Designing a minibinder for a DUF86 domain-containing protein

An aspartate in a surface loop of this DUF86 domain-containing protein offers a negative charge beside hydrophobic side chains and accessible backbone. Facing it is a 77-residue minibinder with three strands and two helices. All structures and binding outcomes here are predictions from modeled interfaces, not measurements.

Target sequence: MYYVNRKQIEIILGQIPDINKGLRAAATSWDGGTFTGLVQERCLHLAIEVVTDVGSSLIDGFIMRDAGSYEDIISIIHEEKVFEGSSLYDLLIRLVALRKPLVQDYYVWDRTALHPLTAQLPEALEQFAAAVQSYLDQELGAQASV

Starting binder: QSVIRNYYRNGYLWARVKEGDGYVYRPAERETVEQVVIDHIEWLKELLRENPEDADFYLDRIARRRALLAAVRAAPQ

Modelled complex:
């Protein structure tokens, strides 16, 4: 049965180690050049997709209220206690807000600047992944009692 | 006062209802869940009409909710 497709969610979360390797490499080896700049942009974009795709799958599978924006995806799953903490919430909101600059306005993105989120994201994405797995354990293991 | 959340697990629909300091889970009525999902779709159609520049986002959400509605209709009671 496939409404909460946990296997697919785990495949998506499984991208985080490679994304984090790229984010850490960009942050520690930053030179303002094309290669570190493009690594940062791609890894930031992939981080956004991981968080919003997992969030969408949870919204759909648990029939949460629906989202009116990418930021609303984060708000909804935070309201549902998929993850907790105002620090992680604020960071994920700032992350998904980068989607328009990275995807639609890519031609004016400052490729020479290290973004503040790049160094912060690896730990945040690991916290997010652990929170999602704990949420799935709790909700899929607990709801059989009637 | 009660918070009802519906979700789908192991081919069955469940409602999480707040009671006292905790929650209880009980079988959800298919028709109630259908109407919730239909209401989401109608809300998203309104947002699409009001925000055509974001059409790709809303069309994707609508497609996902239509797939959800089909599966809710197929679920056992």
């Amino acid at each position: 049965m496939y409404y909460v497709n946990r296997k697919q969610i785990e495949i998506i979360l499984g991208q985080i180690p490679d994304i984090n390797k790229g984010l850490r490499a960009a942050a520690t080896s930053w030179d303002g050049g094309t290669f570190t700049g493009l690594v940062q942009e791609r890894c930031l974009h992939l981080a956004i997709e991981v968080v919003t795709d997992v969030g969408s799958s949870l919204i759909d599978g648990f029939i949460m209220r629906d989202a009116g924006s990418y930021e609303d995806i984060i708000s909804i799953i935070h309201e549902e206690k998929v993850f907790e903490g105002s620090s992680l919430y604020d960071l994920l909101i700032r992350l998904v807000a980068l989607r328009k600059p990275l995807v639609q306005d890519y031609y004016v993105w400052d490729r020479t600047a290290l973004h503040p989120l790049t160094a912060q994201l690896p730990e945040a994405l690991e916290q997010f992944a652990a929170a999602v797995q704990s949420y799935l354990d709790q909700e899929l293991g607990a709801q059989a009692s009637v | 006062q009660s918070v009802i959340r519906n979700y789908y697990r192991n081919g069955y629909l469940w409602a999480r209802v707040k009671e006292g300091d905790g929650y209880v889970y009980r079988p959800a009525e298919r028709e109630t869940v259908e109407q919730v999902v239909i209401d989401h779709i109608e809300w998203l159609k309104e947002l699409l009409r009001e925000n055509p520049e974001d059409a790709d986002f809303y069309l994707d959400r609508i497609a996902r909710r239509r797939a959800l509605l089909a599966a809710v209709r197929a679920a056992p009671q």

That aspartate, target D66, and nearby D60 form salt bridges with arginines on the binder's second helix, while the binder's strands meet target F62 and E139. Mutations always refer to the binder. Each variant is built on and compared with the running best, initially the starting binder.

1. Problem: What does R64H, in the second helix, do? Solution: Predicted affinity is about the same. Arginine forms a salt bridge with target D60, which histidine only grazes, while binder L68 gains contact with target Y2. This bridge seems dispensable, and the running best stays.

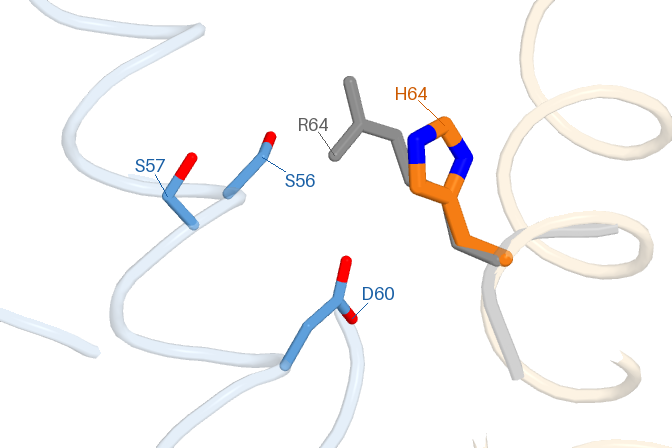
R64H near target S56, S57 and D60, with the old side chain gray, the new one orange and target residues blue. Throughout, dashed lines are the polar contacts of just the one model drawn; the text goes by what most predictions agree on, which may be fewer bonds.

2. Problem: How do W43G and L44K, in the first helix, fare together? Solution: The predicted effect is neutral, and neither is kept. Glycine gives up tryptophan's contacts with target D66, A67 and G68. Lysine replaces leucine's packing against target D66 with a salt bridge and hydrogen-bonds to the A67 backbone. The binder shifts, and gains may offset losses.

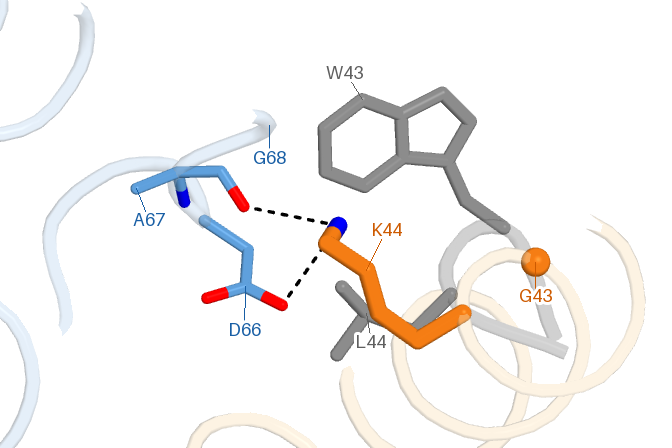
W43G and L44K beside target D66, A67 and G68.

3. Problem: What follows from the loop mutation N10A? Solution: Predicted binding is essentially unchanged. Neither asparagine nor alanine keeps a lasting contact with the target, which probably explains why. Binder N10 stays.

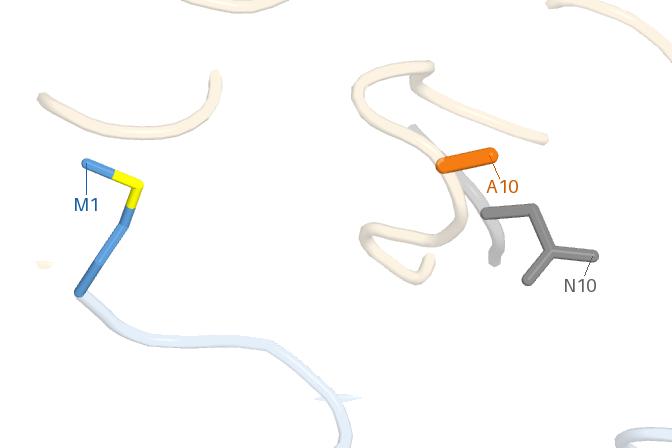
N10A with target M1.

4. Problem: How does R61H, in the second helix, compare? Solution: The variant is predicted to bind far more weakly and is dropped. Arginine bridges target D60 and D66, whereas histidine merely brushes target S56 and I73. A shorter, mostly uncharged side chain apparently cannot serve this acidic pair.

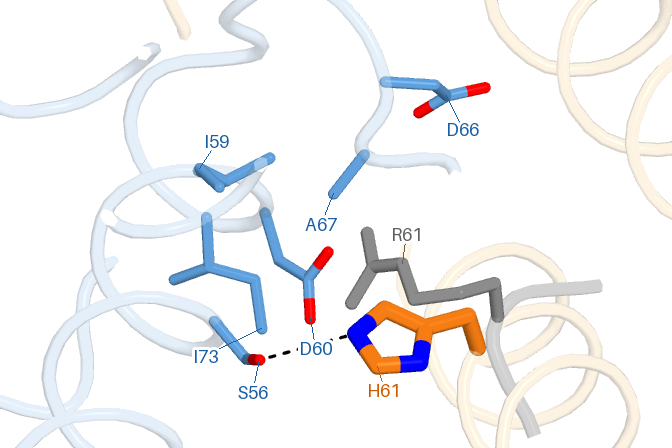
R61H among target S56, D60, D66 and I73.

5. Problem: What happens with R5I, in the first strand? Solution: Predicted affinity holds roughly level, so binder R5 stays. A salt bridge with target E80 gives way to backbone hydrogen bonds with target F62 and I63, plus packing against I63. The exchange appears even.

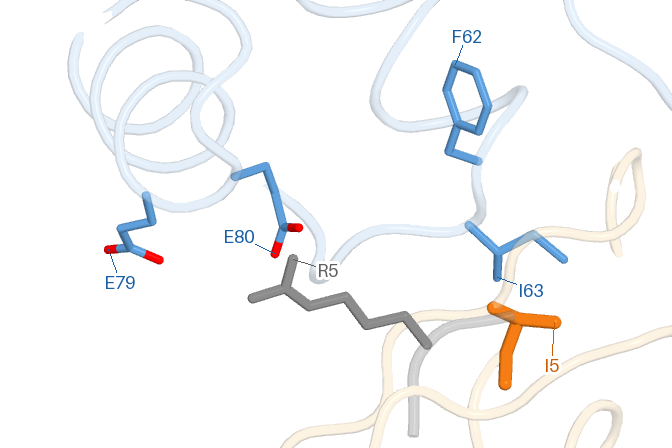
R5I near target F62, I63, E79 and E80.

6. Problem: What is the effect of N6I, in the same strand? Solution: The predicted effect is positive, making this variant the running best. Asparagine hardly meets target F62 and I63, while isoleucine rests against I63, plausibly a better hydrophobic match. The binder also shifts, bringing its Y8 against target F62 and its R5 into a salt bridge with target E79, though near the positive target R65.

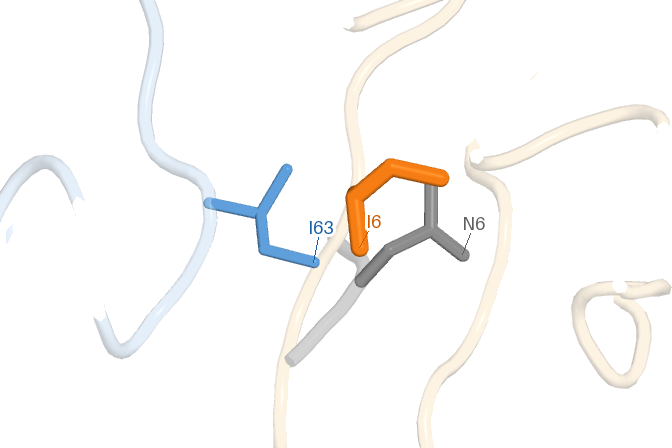
N6I beside target I63.

7. Problem: How do R5Y, Y7I and Y8D, all in the first strand, fare? Solution: Predicted affinity is much higher, and all three carry forward. Position 5 loses its bridge to target E79 but escapes the like charge of target R65, gaining a backbone hydrogen bond with target F62 and contact with I63. Position 7 touches the target only lightly before and after, and position 8 surrenders its packing against target Y2, F62, E139 and L140. The binder resettles with its I4 and I6 against target F62. The strand may fit better overall, but no single mutation can take the credit.

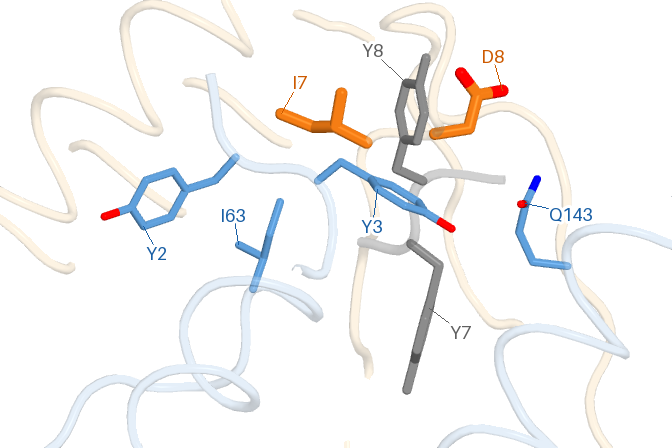
Y7I and Y8D near target Y2, Y3, I63 and Q143, with the old binder laid onto the new pose.

8. Problem: What comes of R16L in the second strand, L47A in the first helix and R64H in the second? Solution: The predicted effect is strongly negative, and none is kept. Position 16 loses salt bridges with target E80 and E139, position 64 its bridge with target D60, and position 47 a faint contact with target G68. Since R64H alone is neutral in variant 1, suspicion falls on R16L, although it is not isolated.

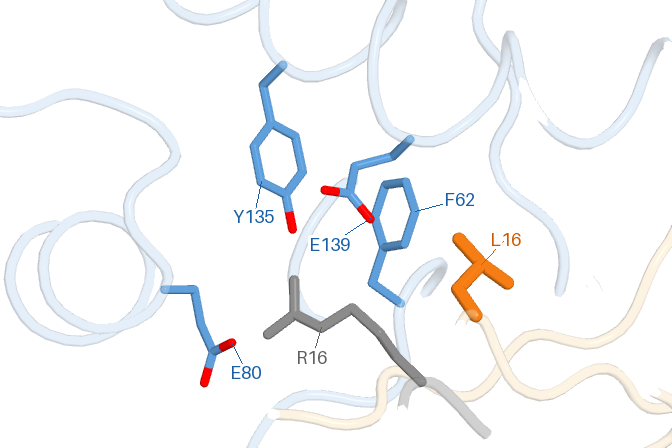
R16L with target F62, E80, Y135 and E139.

9. Problem: What do D8E, in the first strand, and V37R, in the first helix, do together? Solution: They give a much poorer predicted binder and are discarded. Position 8 stays marginal. Arginine, unlike valine, lies firmly against target I63 and hydrogen-bonds to the D60 backbone, but binder I4, I6 and W14 lose contacts with target F62, V4 and Q143, respectively. The added bulk may disturb how the strands sit.

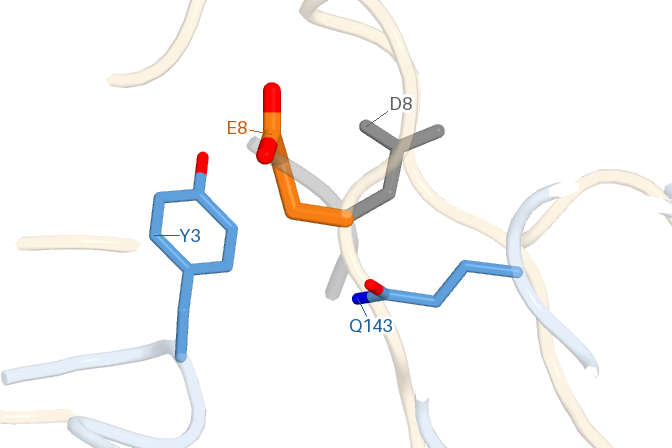
D8E near target Y3 and Q143.

10. Problem: How does Y5F, in the first strand, fare with R61V and L68K, in the second helix? Solution: Predicted affinity is far lower, so the running best stands. Phenylalanine preserves tyrosine's contacts, and lysine adds hydrogen bonds to the backbone of target Y2 and D60. Valine, however, forfeits the salt bridges with target D60 and D66, and binder R64 loses its bridge too. Given variant 4, R61V is the likeliest cause.

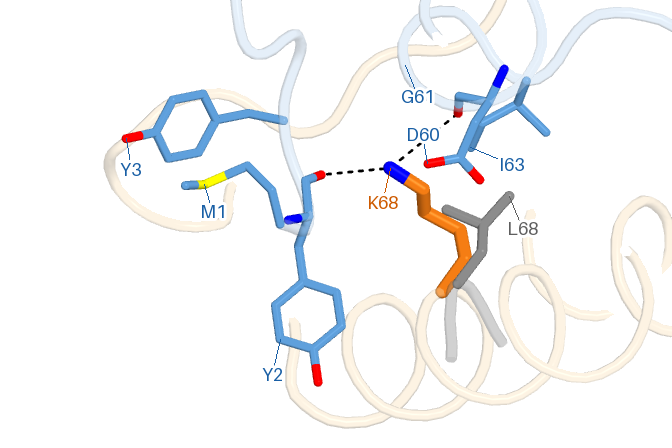
L68K among target Y2, D60 and I63.

11. Problem: What results from R9P, in a loop, and Y25W, in the third strand? Solution: The variant is predicted to bind more tightly and becomes the running best. Proline meets target M1 and Y2, where arginine has no stable partner. Tryptophan retains tyrosine's hydrogen bond to target E139 and contacts with A142 and Q143, and its larger ring also reaches target F62. Either gain in packing could be responsible.

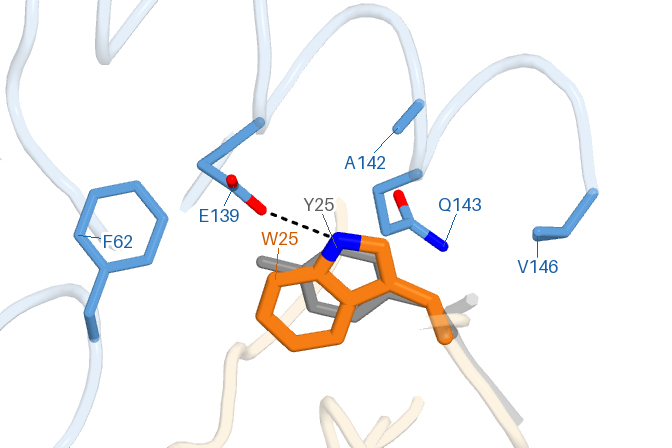
Y25W with target F62, E139, A142 and Q143.

12. Problem: What does L44D, in the first helix, do? Solution: It is expected to hurt and is not kept. Leucine lies against target D66, and aspartate puts a second negative charge there. Repulsion is a reasonable explanation, consistent with lysine being tolerated in variant 2.

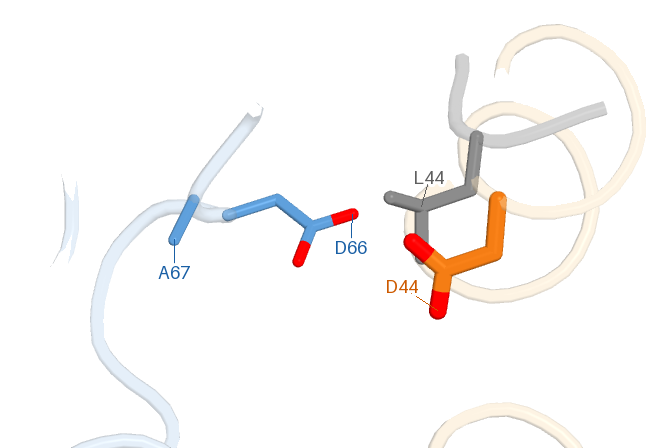
L44D beside target D66 and A67.

13. Problem: How does Y5I, in the first strand, compare? Solution: Predicted affinity is similar, and binder Y5 stays. Isoleucine keeps the backbone hydrogen bond with target F62 and the contact with I63, adding a backbone bond to the latter, while binder S2 loses its bonds to target E80. The aromatic ring seems unnecessary here.

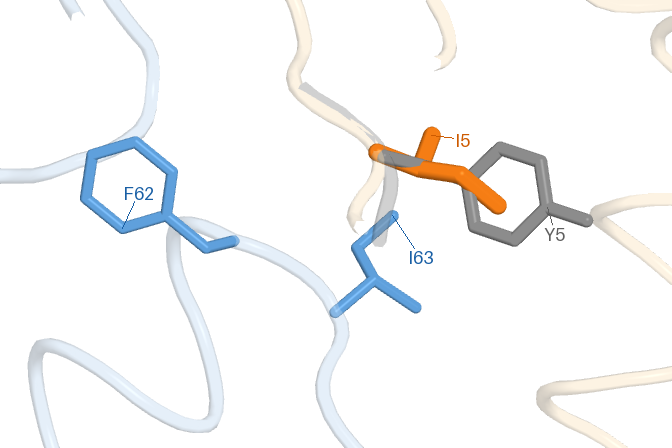
Y5I beside target F62 and I63.

14. Problem: What follows from D8H, in the first strand, with R65V, in the second helix? Solution: The variant is predicted to bind more weakly and is set aside. Histidine loosens contact with target Y2. Valine loses arginine's salt bridges with target D60 and D66 and its hydrogen bonds to the backbone of target I59 and M64. Valine is probably too short for this site, though D8H may contribute.

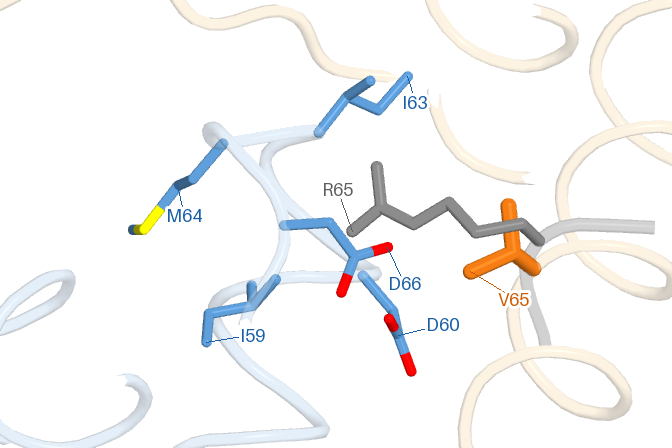
R65V among target I59, D60, M64 and D66.

15. Problem: What happens with L47V, in the first helix, and A67I, in the second? Solution: The pair makes little predicted difference and is not retained. Position 47 loses a glancing contact with target G68, and position 67 still only skims target Y3. Both seem peripheral.

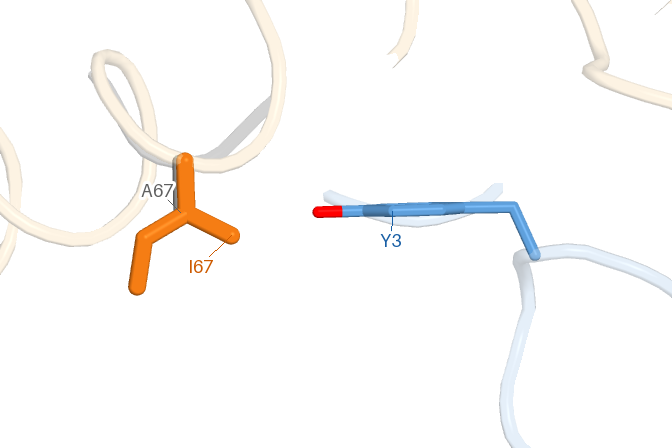
A67I near target Y3.

16. Problem: What is the effect of A67M, in the second helix? Solution: It is expected neither to help nor to hurt, so binder A67 stays. Despite its length, methionine makes only the same faint contact with target Y3 as alanine.

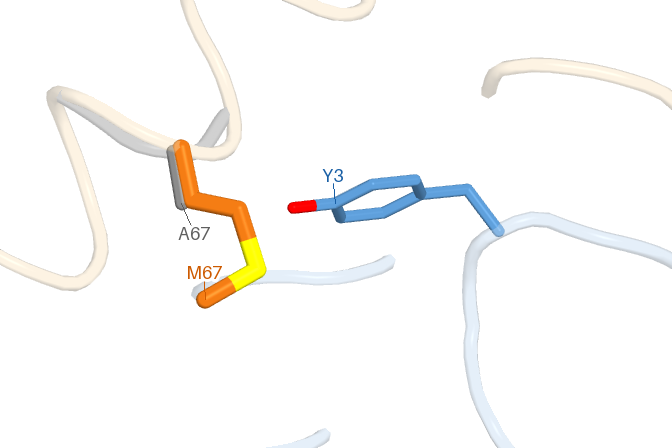
A67M near target Y3.

17. Problem: How do Y58F and R65W, in the second helix, fare? Solution: Predicted binding is comparable, leaving the running best in place. Phenylalanine still touches target G68 but lacks the hydroxyl that bonds to its backbone. Tryptophan loses arginine's salt bridges and bonds to the target backbone, yet covers target I59, D60, I63 and D66 and hydrogen-bonds to D66. Broad packing and a hydrogen-bond donor, both absent in valine, may compensate for the charge.

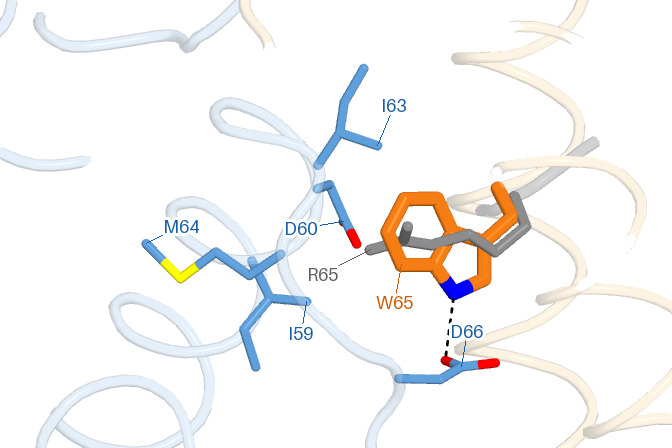
R65W among target I59, D60, I63 and D66.

18. Problem: What comes of I6Q, in the first strand, and P9F, in the following loop? Solution: Predicted affinity is lower, and neither is kept. Glutamine stays against target F62 and hydrogen-bonds to Q143 but loses target Y2. Phenylalanine gives up proline's contacts with target M1 and Y2, and binder I7 loses its backbone hydrogen bond with target Y3. A looser hold on the target's N-terminus may be the cause, with either mutation contributing.

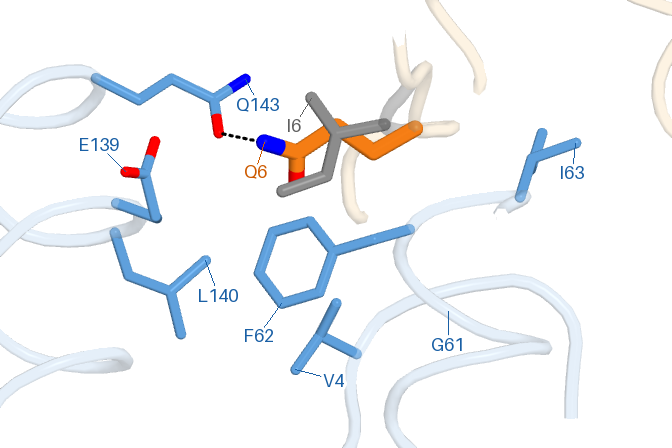
I6Q near target V4, F62, I63 and Q143.

The overall best is variant 11, which carries R5Y, N6I, Y7I, Y8D, R9P and Y25W. It is predicted to bind far more tightly than the starting binder, and its interface is modeled with confidence.

Final binder: QSVIYIIDPNGYLWARVKEGDGYVWRPAERETVEQVVIDHIEWLKELLRENPEDADFYLDRIARRRALLAAVRAAPQ

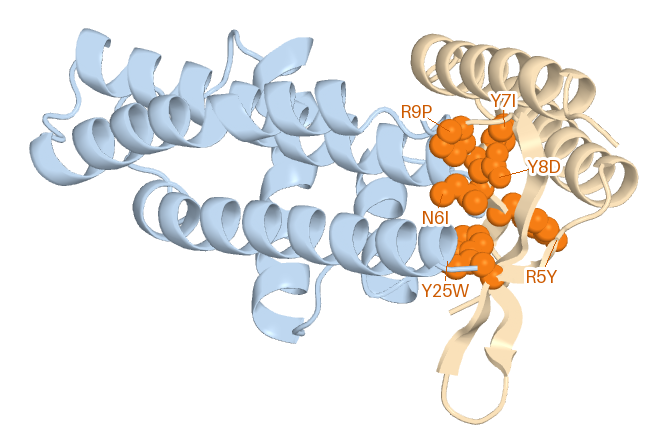
The final complex, with the target pale blue, the binder pale orange and side chains that differ from the start as orange spheres.

The predictions favor long side chains from the binder's second helix reaching target D60 and D66. Arginine is preferred at binder position 61. Position 65 accepts arginine or, alongside Y58F, tryptophan, suggesting that reach and hydrogen bonding matter there, while the salt bridge from binder R64 appears optional.

Along target F62, I63 and the N-terminus, the predictions favor a hydrophobic strand that also pairs through its backbone: isoleucine at binder positions 4, 6 and 7, and tyrosine or isoleucine at 5. Binder P9 and W25 together extend the packing, and binder R16 probably contributes by pairing with target E80 and E139.

The predictions argue against histidine at binder position 61 and aspartate at 44. Less certainly, because these come with other mutations, they disfavor valine at 61 or 65, leucine at 16, arginine at 37, and glutamine at 6 paired with phenylalanine at 9. The mutations tried at peripheral positions 10, 47 and 67 offer no predicted gain.